Student: How does a small protein grip a surface where greasy side chains lie among acidic groups and exposed backbone, much of it on loops? That is the problem at this site on an SGNH hydrolase-type esterase domain-containing protein.

The target's sequence is: MRKLILFGDSNTYGYDPRDFLVGRYAEDERWATIVHHILVDRFDVIEEGMNGRQLPSVEYGYFTNLLTDLSEGDVFVMMLGTNDILLTYNPNIELAVTKLDRILSYVKENCKAQFILIAPPYIKVMEPEMQRYHDCCIEMNQRFLELAKQYDITTFDASEWNIEMGSDGVHFSIEGHKRFAECFIKSLEKIL

The starting minibinder is: MTPQEIRAKMQAIFASRESPKRKAELLLELLRRVDREGSLTKIIIIQFGTAAAYYRQRAELAQ

Here is the predicted structure of the unmutated complex.
């Protein structure tokens, strides 16, 4: 059975921002698990959401082994970058673009699977300081989509999916997760 | 606490030899304290919550 890896951060994990102590949405409330259940008869779906994950180094063997262990016909989906902006005091878009450039170059040379880059939904500005982070996320996505085009990498632009954010403006609401799953399935079906 | 004091305490937790589980607990304790003092912005809450969630997930994976 074809593998489908869903590689991402806390939004792929299903972090529930209503309980910052360590909330996780239920299996029918988080997009990656909804997709997993829908596709169970067509793909061996592997959920690789990690809270706080930033773009990985191509020298990190865990990440590169996930890519190189895939076969032709498998699919690798990556949605990252938001934490590269949010988890620093001074966001560095050039660093994020450089990391992605190295990842996409590595993918083109070493990955037999179809690689899909998802440009993440934008954060919602819940207070004035978040505006500069939001603006960085917009610019980062533009740079990511252009870079993926240069490498002929398939992209889904989730910033166009009208994803509802939860209470912190960063993590999806339950309805956001459900809509993300719906839009993801639609987009995936068009390219299978 | 000042933003610099908060950051120094977070960094001390990150650099400590505590288990991932204990690091998550310490981060959440610190976050609650900063919240009670009225010193939090939403971005600080997100940064703390994300770090605590990371370490808790690491603790679960280690089992």
């Amino acid at each position: 059975m074809r593998k489908l890896i869903l590689f991402g951060d806390s939004n792929t994990y299903g972090y529930d921002p209503r309980d910052f102590l360590v909330g996780r949405y239920a299996e029918d409330e988080r997009w990656a698990t909804i997709v997993h259940h829908i596709l169970v008869d067509r793909f061996d779906v592997i959920e690789e959401g990690m809270n706080g994950r930033q773009l990985p180094s191509v020298e990190y063997g865990y990440f590169t082994n996930l890519l190189t262990d895939l076969s032709e016909g498998d699919v690798f989906v990556m949605m990252l970058g938001t934490n590269d902006i949010l988890l620093t005091y001074n966001p560095n878009i050039e660093l994020a673009v450089t990391k992605l450039d190295r990842i996409l170059s590595y993918v083109k040379e070493n990955c037999k699977a179809q690689f899909i880059l998802i440009a993440p939904p934008y954060i919602k500005v819940m207070e004035p300081e978040m505006q500069r982070y939001h603006d960085c996320c917009i610019e980062m996505n533009q740079r990511f989509l252009e870079l993926a085009k240069q490498y002929d990498i398939t992209t889904f632009d989730a910033s166009e999916w009208n994803i509802e954010m939860g209470s912190d403006g960063v993590h999806f609401s339950i309805e956001g997760h459900k809509r993300f799953a719906e839009c993801f399935i639609k987009s995936l079906e068009k390219i299978l | 606490m000042t933003p610099q004091e908060i950051r120094a305490k977070m960094q001390a937790i990150f650099a400590s030899r505590e288990s991932p589980k204990r690091k998550a607990e310490l981060l959440l304790e610190l976050l609650r304290r900063v919240d009670r003092e009225g010193s939090l912005t939403k971005i600080i809450i997100i940064q703390f919550g994300t770090a605590a969630a990371y370490y808790r997930q690491r603790a679960e994976l280690a089992q």

Tutor: In general, it has to cover nonpolar patches while giving buried polar groups a partner. All structures and binding effects here are predicted by computation, with none measured in a laboratory. We compare each mutant with the baseline, the best design so far.

Student: What happens with Y54Q and R58I together, on the binder's third helix?

Tutor: Predicted affinity is about the same, so the baseline stays. Y54 rests against target M50 and N51, while glutamine touches N51 and G52 and hydrogen-bonds to the N51 backbone. At binder position 58, both arginine and isoleucine meet target M50. The pair may simply trade comparable contacts.

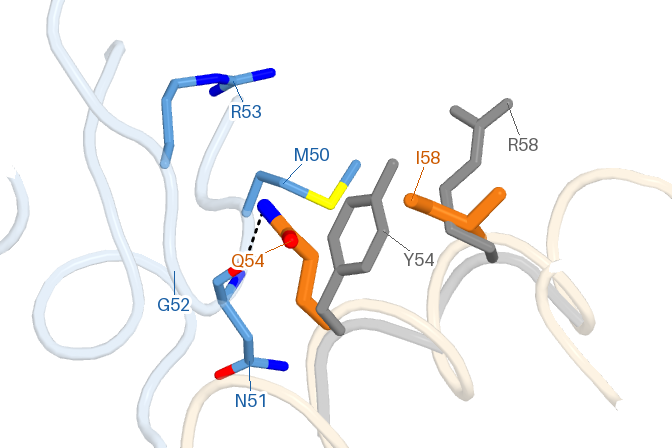
Y54Q and R58I near target M50, N51, G52 and R53, with old side chains gray, new ones orange and target residues blue. Dashes in these pictures mark polar contacts in a single prediction; the text counts only contacts that most of the models share.

Student: And T41W, in a binder loop?

Tutor: That is expected to reduce affinity, so threonine stays. T41 only grazes target E127 and E129, whereas tryptophan lies against E129. A large, mostly nonpolar ring may be a poor neighbor for a carboxylate that prefers water.

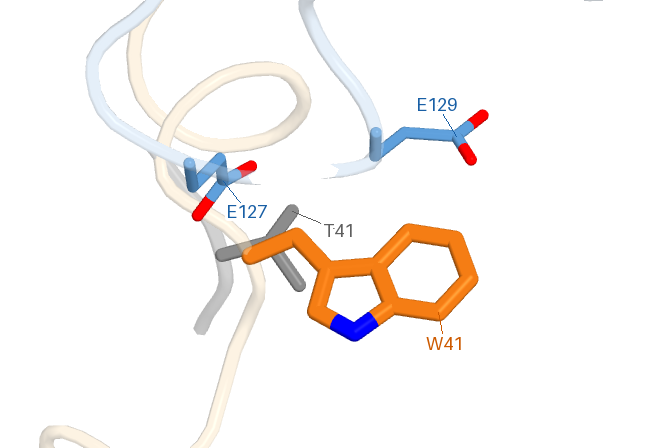
T41W beside target E127 and E129.

Student: What about I43S, on the third helix?

Tutor: Expect a large reduction in affinity; we keep isoleucine. I43 sits against target Y133 and makes a backbone hydrogen bond to E127. The mutant has no reliably modelled bound arrangement, so its contacts are unknown. Plausibly, serine is too small and polar to anchor the helix against that aromatic ring.

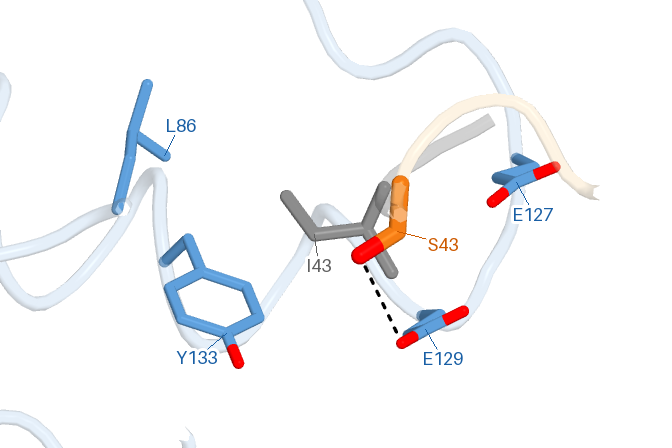
I43S with target L86, E127, E129 and Y133.

Student: How do R56W and R58F fare, farther along that helix?

Tutor: Together they are expected to reduce affinity, and neither is kept. Tryptophan settles against target L21 and V22, which R56 only brushes, but phenylalanine loses the contact R58 has with target M50 and finds no steady replacement. Either substitution, or both, could be responsible.

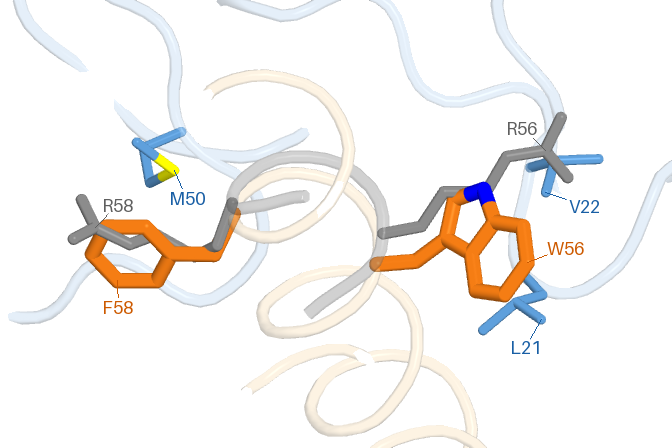
R56W and R58F with target L21, V22 and M50.

Student: Suppose the pair is Y54W and R56M?

Tutor: Reduced affinity is the prediction, so the baseline holds. Tryptophan retains tyrosine's contacts with target M50 and N51 and adds G52, while methionine leans on target L21 more than arginine does. These added contacts don't explain the loss, and the two effects can't be separated.

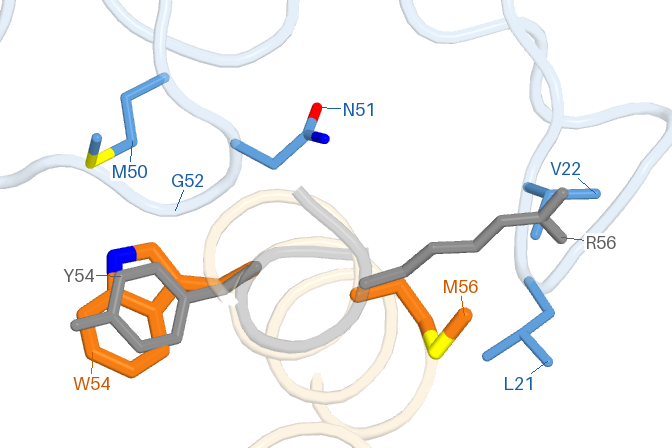
Y54W and R56M among target L21, V22, M50, N51 and G52.

Student: What does K42R do, early in the third helix?

Tutor: It is expected to leave affinity essentially unchanged, and lysine stays. Both residues lie along target M126 and E127, with a backbone hydrogen bond to E127. Arginine also reaches target M130 and bonds to the S167 backbone, without evident benefit. Either long, positive side chain seems to serve.

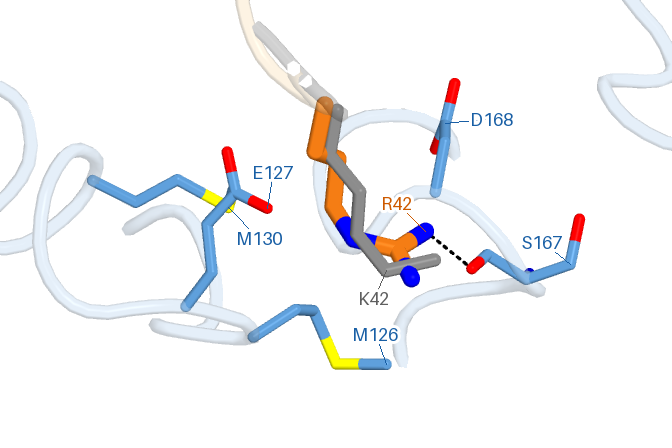
K42R with target M126, E127, M130, S167 and D168.

Student: And Q57L, toward the other end?

Tutor: This mutant is expected to reduce affinity sharply and is set aside. Q57 fits against target Y13 and M50, and hydrogen-bonds to N51 and to the backbone of G49 and N51. The mutant cannot be placed on the target with confidence. Leucine's side chain can form none of those bonds, which is a likely cause.

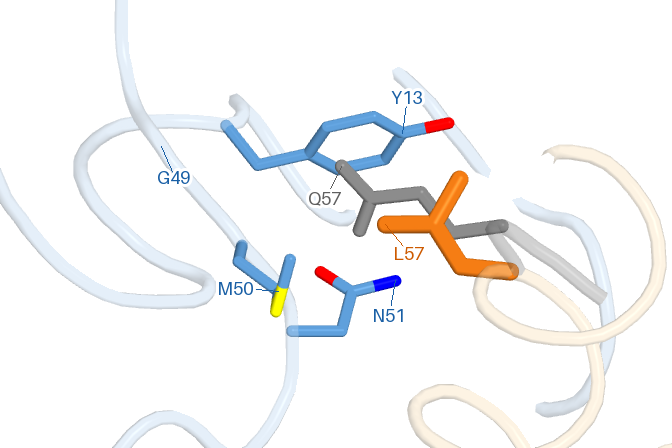
Q57L beside target Y13, G49, M50 and N51.

Student: What about I46V with A52I, both on the third helix?

Tutor: The pair is expected to enhance affinity greatly, and it becomes the baseline. Valine keeps isoleucine's contacts with target D168 and V170 using less bulk. Binder A52 has no steady partner, but I52 reaches target L21, a natural hydrophobic match. Elsewhere, binder Q11 gains a hydrogen bond to the target's L87 backbone, and binder I45 and Q47 meet target F20 and L86, respectively. The binder may seat better overall, though neither substitution alone can be credited.

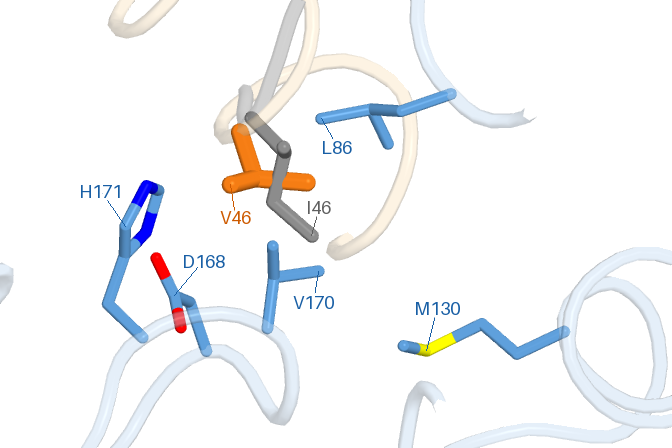
I46V with target L86, M130, D168, V170 and H171.

Student: On that baseline, what does Q57I do?

Tutor: It is expected to reduce affinity, so glutamine remains. Isoleucine touches target M50 and N51 but gives up glutamine's hydrogen bonds to N51 and its backbone. Binder T50 also loses target L86, and binder Y54 loses N51. As with leucine, nonpolar bulk seems unable to replace the amide.

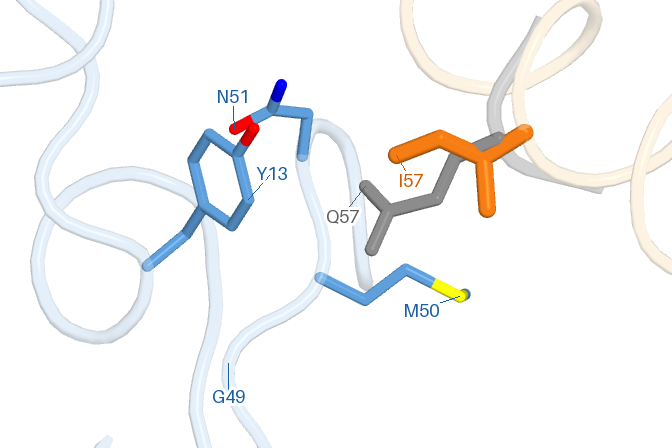
Q57I near target Y13, G49, M50 and N51.

Student: How about A8W, on the first helix?

Tutor: No real change in affinity is expected, and alanine stays. Tryptophan rests on target Y89, which alanine hardly reaches. The extra contact may be too peripheral to matter.

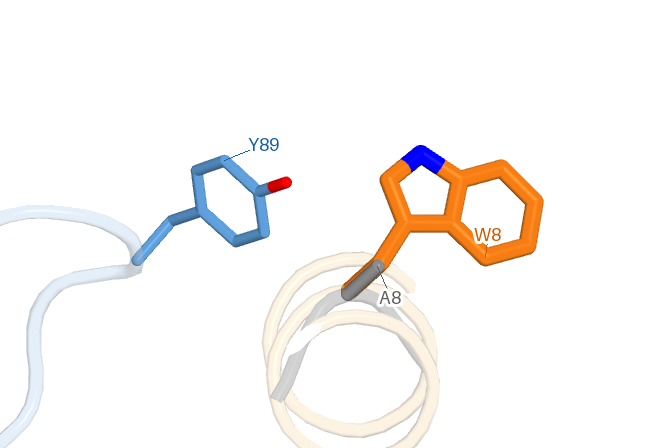
A8W next to target Y89.

Student: What about R56L by itself?

Tutor: Expected affinity is reduced, so we retain arginine. R56 only skims target L21 and V22, leucine makes no lasting target contact, and binder T50 loses target L86. The local contacts don't explain why arginine is preferred, but the result agrees with both paired mutants that remove it.

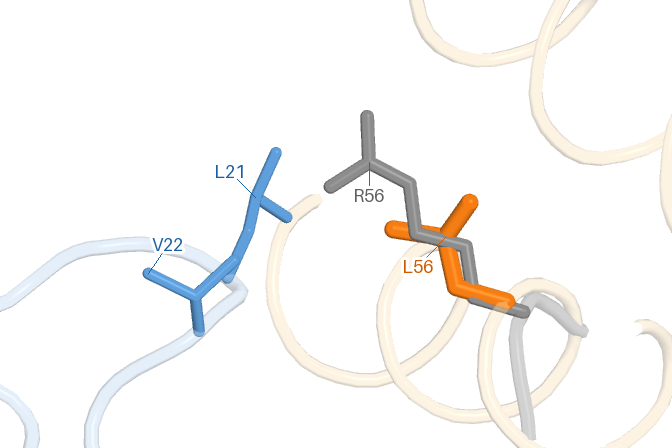
R56L near target L21 and V22.

Student: And K42A?

Tutor: That substitution is expected to reduce affinity and is dropped. Alanine preserves the backbone hydrogen bond and contact with target E127 but no longer reaches M126. Binder Q47 and T50 also stop resting on target L86. Since arginine is tolerated here, length, positive charge or both probably help beside this acidic stretch.

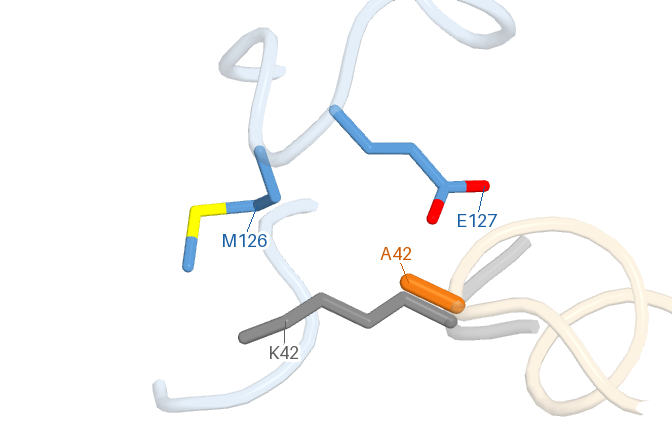
K42A beside target M126 and E127.

Student: What comes of Y54G?

Tutor: Enhanced affinity is expected, and glycine joins the baseline. Tyrosine covers target M50, N51 and G52, while glycine scarcely touches N51. Binder Q47 shifts its packing from target L86 to L87, and binder R7 and T50 lose their contacts with target Y89 and L86, respectively. These changes don't readily explain the gain. Perhaps removing the ring eases the fit against the target's loop.

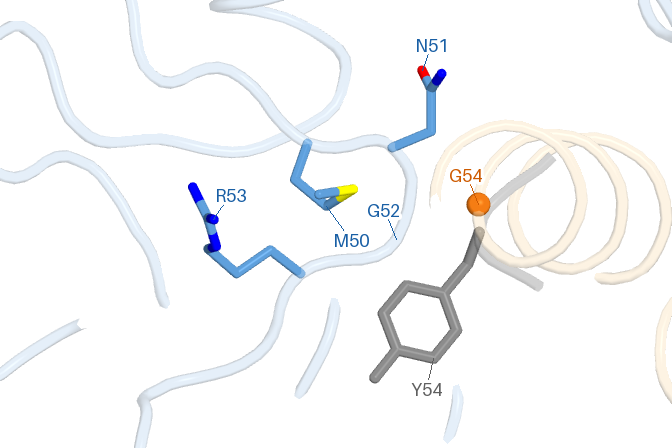
Y54G with target M50, N51, G52 and R53.

Student: What does R7D do on the first helix?

Tutor: It is expected to enhance affinity and is carried forward. Arginine forms a salt bridge with target E129 and a hydrogen bond to Y133, but sits near the target's positive R132. Aspartate instead nestles against target T88 and Y89 and bonds to the Y89 backbone. Binder P3 gains target Y89, and binder Q47 and T50 regain L86, while binder A8, F14 and I43 lose their packing against target Y89, L87 and E129, respectively. Relief of repulsion and the new backbone bond may outweigh the lost salt bridge.

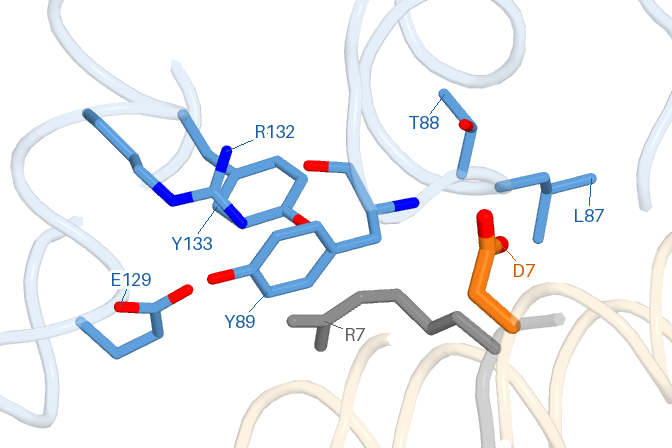
R7D among target L87, T88, Y89, E129, R132 and Y133.

Student: And F14Y, on the same helix?

Tutor: Affinity is expected to stay about level, so phenylalanine remains. Either ring makes only glancing contact with target L87, and the added hydroxyl appears to find nothing useful there.

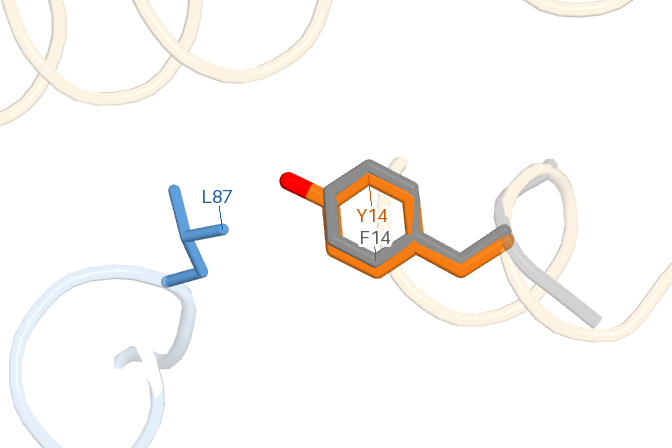
F14Y near target L87.

Student: Which design comes out best overall?

Tutor: The one carrying R7D, I46V, A52I and Y54G. Its interface is confidently modelled, and its predicted affinity is far above that of the start.

Its sequence is: MTPQEIDAKMQAIFASRESPKRKAELLLELLRRVDREGSLTKIIIVQFGTAIAGYRQRAELAQ

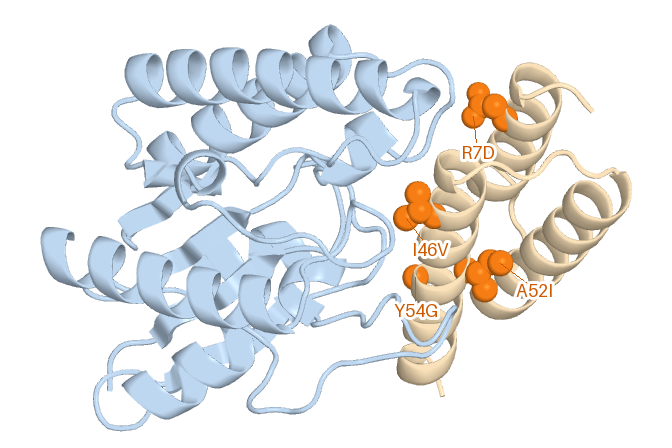
The whole final complex, with the target pale blue, the binder pale orange and side chains that differ from the start shown as orange spheres.

Student: So what does this target want from a binder?

Tutor: The predictions favor an interface carried by the binder's third helix. At one end, they favor a long, positive residue at 42 against target M126 and E127, and hydrophobic I43 against target M130 and Y133. At the other, they favor the amide of Q57 bonding to target G49 and N51. Between these, binder Q47 and T50 hold target L86 and L87, and the preferred pair is a compact valine at 46, by target D168 and V170, with isoleucine at 52 against target L21. Binder L31 and I45 cover target F20.

They also favor glycine at binder position 54, arginine at 56, and aspartate at 7, which joins binder Q11 in bonding to the backbone of the target's L87 to Y89 loop. In the binder, they argue against tryptophan at 41, alanine at 42, serine at 43, and hydrophobic replacements at 56 or 57. Extra contact from a larger side chain does not by itself improve predicted affinity.